Substitutions in a minibinder against a bacterial gluconolactonase

The target is a bacterial gluconolactonase, possibly one domain of it.

Target sequence: MQEKTYVYDILGEGKLSERRLFCEMGSDGMTLDKHGNLYLTGKGVHIFNRKGKKMYHIPIEEEWTSNVTFGGENNDVLFITASQSVYMLRTKVRGVK

Starting binder: MDDDESKFDIIKIRPQPGMSPKEKKKMPKMLLEALDAFENEETGEVRTKDRIFVQPPSSEERREKRRRMLRRQLELLRRMIRFLLS

Every structure and every effect on binding here is a computational prediction, not a measurement.

Step 1 made two substitutions, T48I and V54I. The binder's Thr48 rested on target Leu32, while its Val54 made a backbone hydrogen bond with target Tyr6 and packed against Tyr6 and Tyr8. With this pair, predicted binding suffered relative to the starting design. Ile54 kept those contacts and Ile48 also reached target Lys34 and Val96, but binder Arg66 lost its hydrogen bond to target Asp28. The extra bulk may have unsettled the fit.

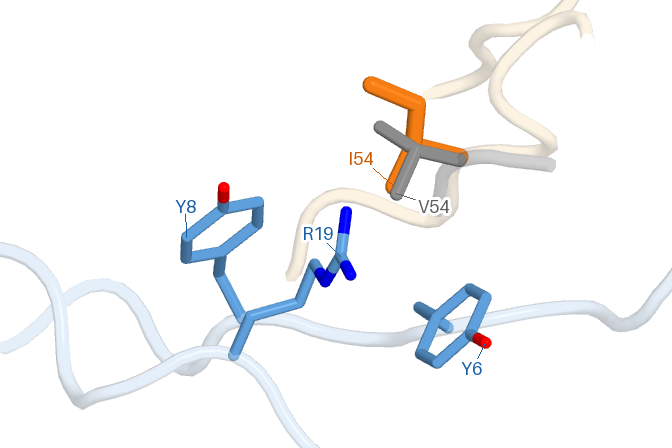
V54I beside target Tyr6, Tyr8 and Arg19, with the old side chain gray, the new one orange and target residues blue. In every panel, a dashed line is a polar contact in that particular model; the text follows the consensus of the predictions, so the two can differ.

Step 2 tried I52P. Ile52, in the binder's second strand, paired its backbone with target Tyr8 and packed on Ile10 and Leu16. The variant was predicted to perform far worse than the starting design. No reliable bound arrangement emerged. Proline lacks an amide hydrogen and restricts the backbone, so it probably disrupted the strand pairing.

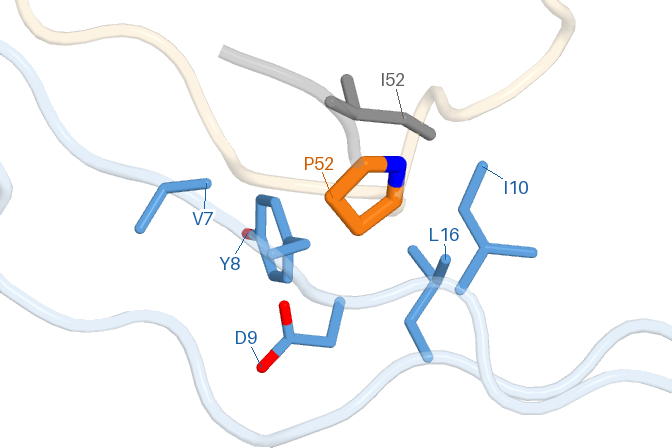
I52P overlaid on the earlier pose, near target Tyr8, Ile10 and Leu16.

Step 3 combined A37L and R62Y. Ala37, in the binder's first helix, sat against target Phe79, and Arg62, in the second, had no consistent partner. The binding outlook was likely negative. Tyr62 reached target Met1 and Gln2, but Leu37 left Phe79 and only grazed target Thr69, Phe70 and Gly71. Leucine may have been too large there, though neither substitution was tested alone.

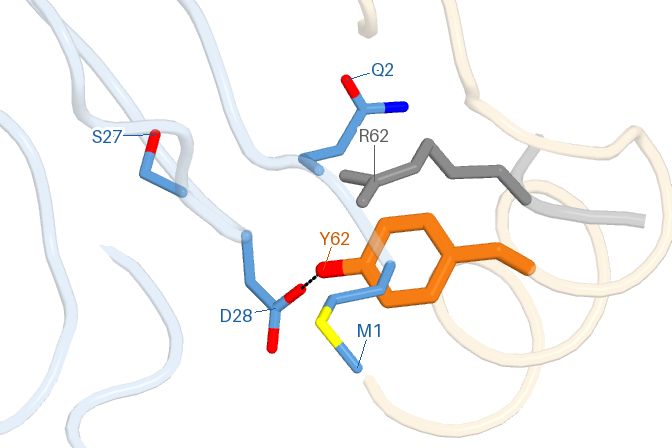
R62Y near target Met1, Gln2 and Asp28, with the old binder overlaid on the new pose.

Step 4 paired E5D with R51E. Binder Glu5 touched target Tyr56. Binder Arg51 packed on target Val7, formed a salt bridge with Asp9 and hydrogen bonded to the backbone of Arg50, despite the nearby positive charges of Arg20 and Arg50. Predicted binding declined. Asp5 had no lasting contact, and Glu51 bridged to target Arg20 but faced the like charge of Asp9. The pose shifted and binder Ile11 lost its backbone pairing with target Met88, which may have outweighed the new bridge.

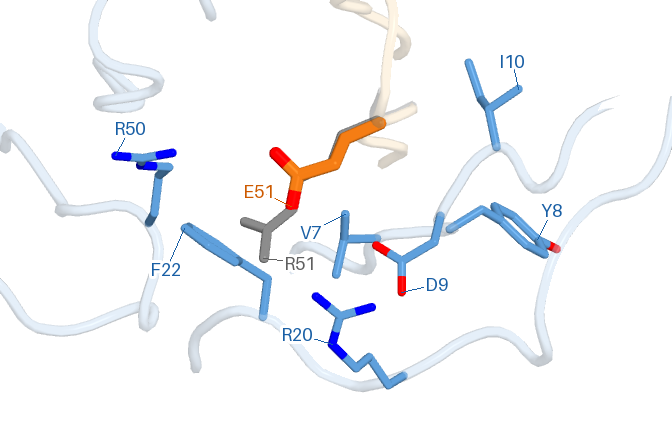
R51E among target Val7, Asp9, Arg20 and Arg50.

Step 5 tested F38L and R51G. The binder's Phe38 covered target Asn67, Thr69, Phe79 and Thr81, and its Arg51 still bridged to target Asp9. The variant was expected to bind less well than the starting design. Leu38 reached only Asn67 and Thr69, Gly51 made just glancing contact, and binder Asp50 lost its salt bridge to target Arg50. Either reduction in size could have been responsible, and glycine also tends to loosen a strand.

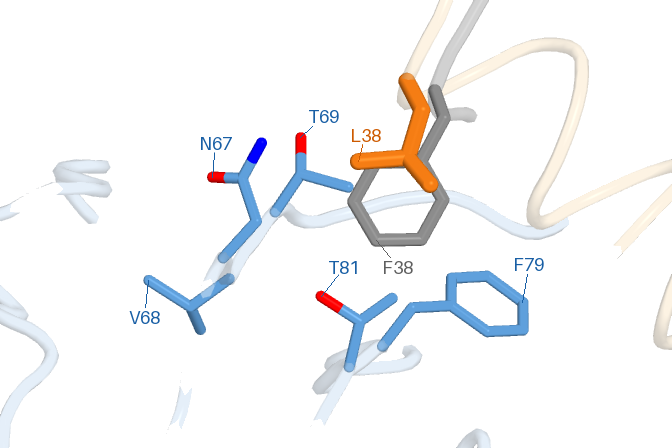
F38L against target Asn67, Thr69, Phe79 and Thr81.

Step 6 introduced Q73D in the binder's second helix, where Gln73 hydrogen bonded to target Ser66, Asn67 and Thr81. The outlook for binding was likely positive, and this became the best design so far. Asp73 kept the bonds to Ser66 and Thr81, and binder Lys65 gained a salt bridge with target Asp28. A short carboxylate plausibly suited those hydroxyl groups, being a stronger acceptor with less flexibility to give up.

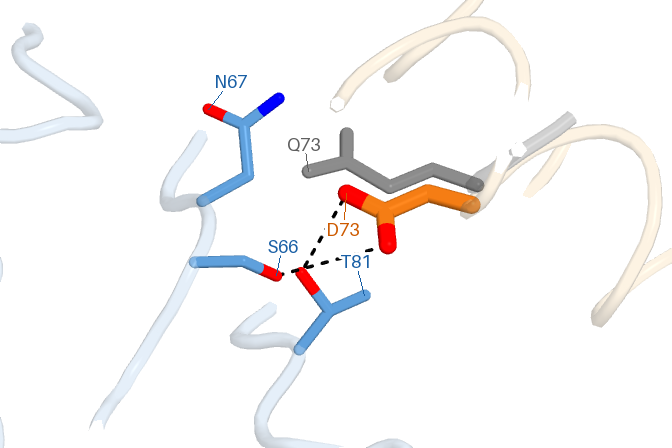
Q73D facing target Ser66, Asn67 and Thr81.

Step 7 added E41K and S58E, both in binder loops. Glu41 was then hydrogen bonded to target Thr69, and Ser58 had no regular contact. Predicted binding improved, and both substitutions were carried forward. Lys41 hydrogen bonded to the backbone of target Met30 and Val68 while lying along Asn67 and Thr69. Its amine can donate to backbone carbonyls, as glutamate cannot. Glu58 found no partner, making lysine the likelier contributor, although this step did not separate them.

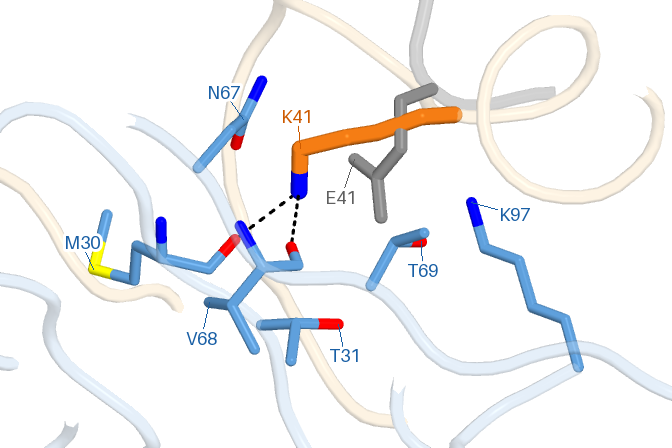
E41K near target Met30, Asn67, Val68 and Thr69.

Step 8 tried E45K and Q55D. Binder Glu45 had no stable contact, whereas binder Gln55 hydrogen bonded to target Thr5 and Ser27 and packed on Thr5, Gly26 and Met30. The variant fared worse in prediction than the best design so far. Lys45 only brushed target Met30, and Asp55 lost the hydrogen bonds and most of the packing. A short, charged group may have been a poor match for that partly nonpolar patch.

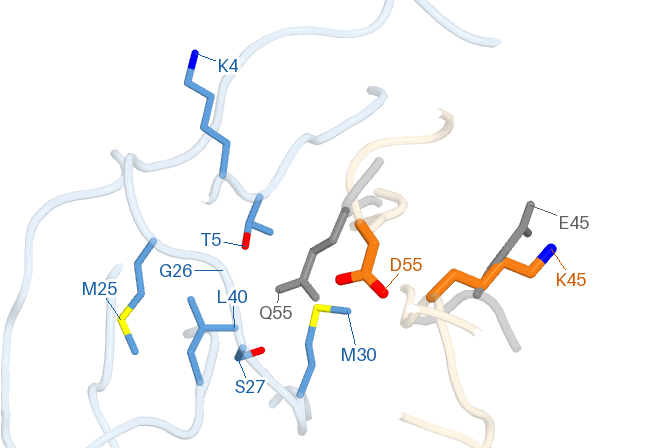
Q55D and E45K around target Thr5, Gly26, Ser27 and Met30.

Step 9 made M69Q in the binder's second helix, where Met69 lay against target Asp28 and Ser66. The binding outlook was likely neutral, so methionine stayed. Gln69 hydrogen bonded to Ser66 but left Asp28, apparently an even trade.

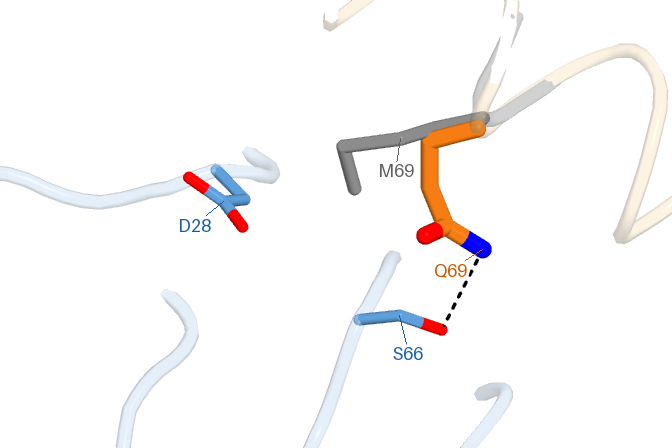
M69Q beside target Asp28 and Ser66.

Step 10 tested K41N, replacing the binder lysine that reached the backbone of target Met30 and Val68. Predicted binding suffered. Asn41 kept only the packing on target Thr69, probably because it was too short to reach those carbonyls. As a lone substitution, this supported a contribution from lysine itself.

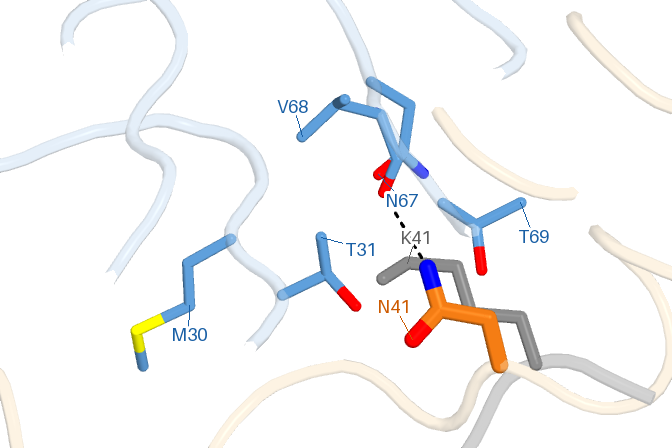
K41N near target Met30, Val68 and Thr69.

Step 11 tried F53Q. Phe53, in the binder's second strand, nestled among target Thr5, Val7, Phe22, Leu32 and Leu38. The variant was computed to perform far worse than the best design so far. It could not be placed on the target with confidence. Burying a polar amide in this largely hydrophobic pocket was the likely problem.

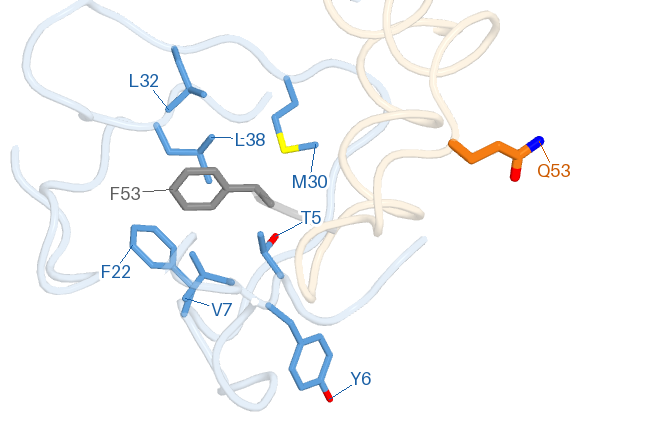
F53Q overlaid on the earlier pose, among target Val7, Phe22, Leu32 and Leu38.

Step 12 combined T48S and Q55V. Binder Thr48 touched target Leu32, and binder Gln55 still contacted target Thr5, Gly26, Ser27 and Met30. The binding outlook was likely positive, and the pair joined the best design so far. Ser48 made only faint contact. Val55 gave up the hydrogen bonds but packed on target Glu3, Thr5, Gly26 and Met30, and binder Arg62 gained a salt bridge to target Asp28. Compact packing may matter more than hydrogen bonding at position 55, though the serine could share the credit.

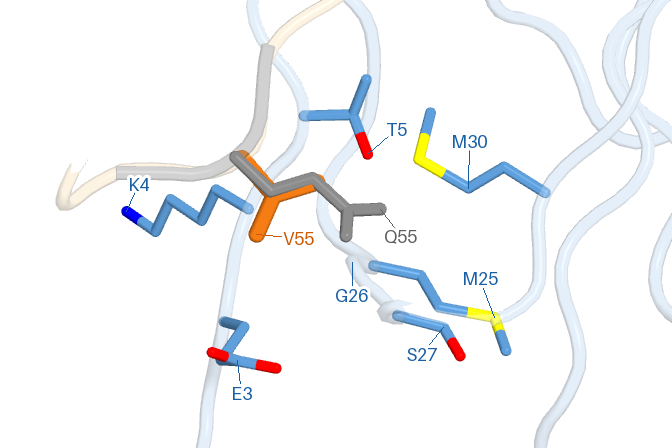
Q55V against target Glu3, Thr5, Gly26 and Met30.

Step 13 paired F53I with M69Q. Binder Phe53 filled its hydrophobic pocket, and binder Met69 touched target Asp28. Predicted binding was essentially unaffected, and neither substitution was kept. Ile53 packed on just Val7 and Leu38 of the target, and Gln69 again bonded to target Ser66. Since M69Q had been neutral alone, the pocket seemed to need a nonpolar occupant more than an aromatic ring.

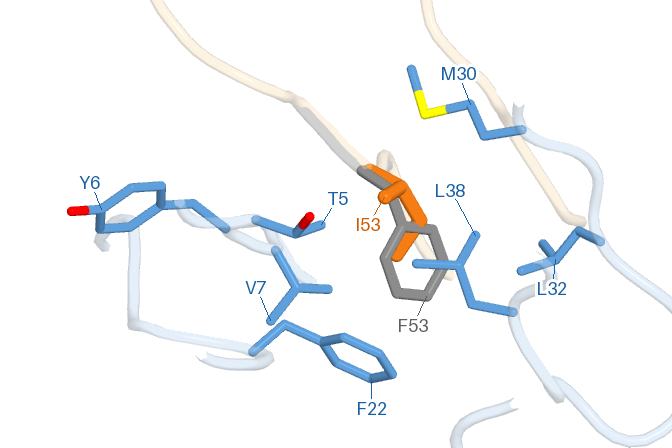
F53I among target Val7, Phe22, Leu32 and Leu38.

Step 14 made I10V and D73N. Binder Ile10 packed on target Ile58 and Tyr87, and binder Asp73 now hydrogen bonded to target Asn67 as well as Ser66 and Thr81. The variant was predicted to bind less well than the best design so far. Val10 exchanged Ile58 for Leu89, Asn73 lost the Asn67 bond, and the salt bridge from binder Lys65 to target Asp28 disappeared. This fitted a preference for carboxylate over amide at position 73, but the smaller valine could also explain it.

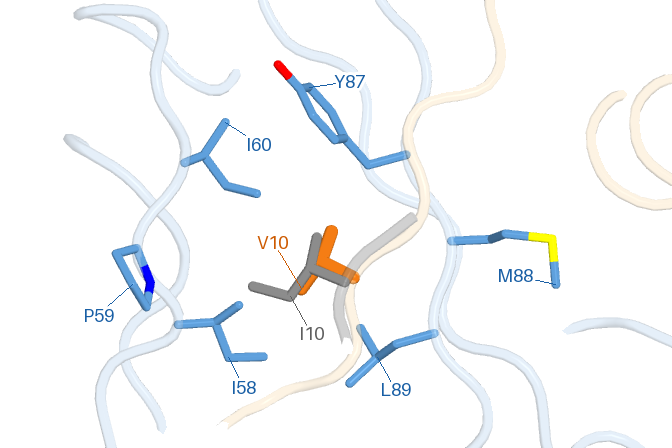
I10V near target Ile58, Tyr87 and Leu89.

Step 15 tested K65R and R66A in the binder's second helix, where Lys65 and Arg66 both formed salt bridges with target Asp28. The outlook for binding was likely neutral, and the pair was not adopted. Ala66 lost contact, while Arg65 bridged to both Glu3 and Asp28 of the target. The broader reach of Arg65 may have compensated, or the bridge from position 66 may have been redundant.

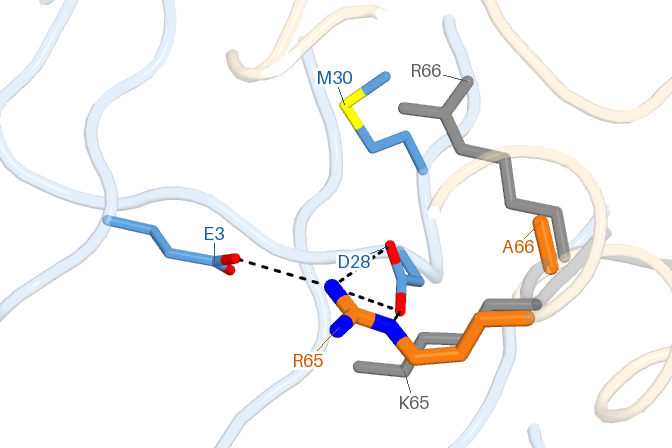
K65R and R66A near target Glu3 and Asp28.

Step 16 combined F53I and V55D. Binder Phe53 occupied its pocket, and binder Val55 packed on target Glu3, Thr5, Gly26 and Met30. Predicted binding worsened. Ile53 still touched target Val7, Leu32 and Leu38, but Asp55 came away from the target, and binder Arg62 and Arg66 lost their bridges to target Asp28. With F53I tolerated in step 13, aspartate was the likelier cause, perhaps repelled by target Glu3.

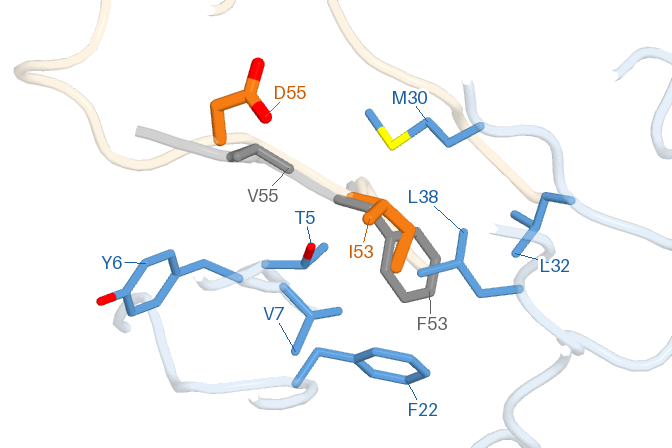
The F53I and V55D variant near target Thr5, Val7, Met30, Leu32 and Leu38.

Step 17 tried I11L and F38L. Ile11, in the binder's first strand, packed on target Met88 and paired with its backbone, while binder Phe38 covered target Asn67, Thr69, Phe79 and Thr81. In prediction, the variant fell short of the best design so far. Leu11 kept its contacts, but Leu38 again missed Phe79 and Thr81, and binder Lys41 lost its bond to target Val68. The ring may have helped seat this region, though either substitution could have been costly.

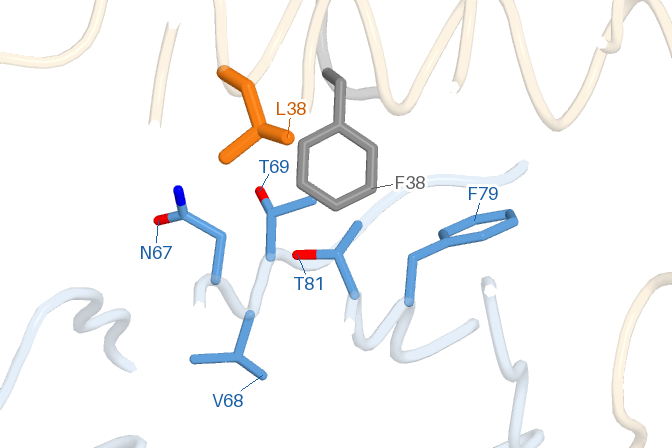
F38L beside target Asn67, Val68, Thr69, Phe79 and Thr81.

Step 18 tested I11L alone, at the binder position paired with target Met88. The binding outlook was likely negative. Leu11 kept the same packing and backbone bond, so the contacts did not explain it, though isoleucine's greater preference for strands might. The decline in step 17 therefore could not be pinned on F38L.

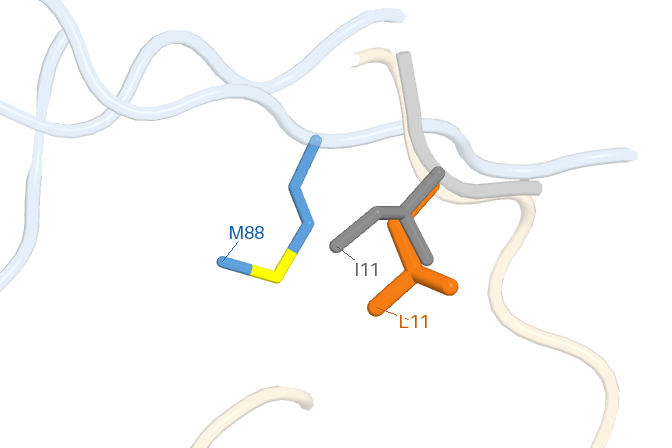
I11L against target Met88.

Step 19 made L76M in the binder's second helix, where Leu76 rested on target Gln84. Predicted binding held about level, so leucine stayed. Met76 also reached target Thr81 and Ser85, but extra contact with these polar residues apparently added little.

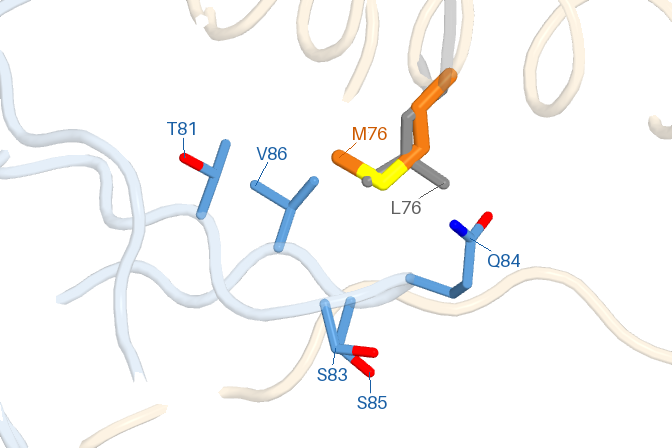
L76M near target Thr81, Gln84 and Ser85.

The best design overall came from step 12 and carried E41K, T48S, Q55V, S58E and Q73D. It had a confidently modelled interface and was predicted to bind far better than the starting design.

Final binder: MDDDESKFDIIKIRPQPGMSPKEKKKMPKMLLEALDAFENKETGEVRSKDRIFVVPPESEERREKRRRMLRRDLELLRRMIRFLLS

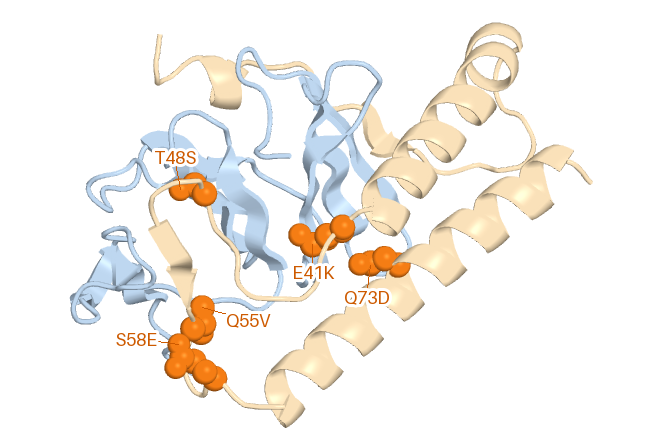
The final complex, with the target pale blue, the binder pale orange and side chains that differ from the start as orange spheres.

The predictions favored a binder that paired its backbone with two stretches of the target, through Ile11 and Ile13 against target Met88 and Val86, and through Ile52 and Val54 against target Tyr8 and Tyr6. Binder position 53 needed a hydrophobic side chain, phenylalanine or isoleucine, for the pocket around target Val7 and Leu38. Position 55 did best with valine, introduced alongside Ser48. Ala37 and Phe38 against target Phe79, and Arg51 against target Asp9, looked worth keeping, though they were only changed in pairs.

Among the polar contacts, the predictions favored lysine at binder position 41 to reach the target backbone, and aspartate at 73 to meet target Ser66 and Thr81. Basic residues around binder positions 62 to 66 complemented target Glu3 and Asp28, with some freedom in placement, and positions 69 and 76 tolerated the substitutions tried. The binder changes to avoid, by these predictions, were proline at 52 and glutamine at 53 above all, followed by asparagine at 41, leucine at 11 and probably aspartate at 55.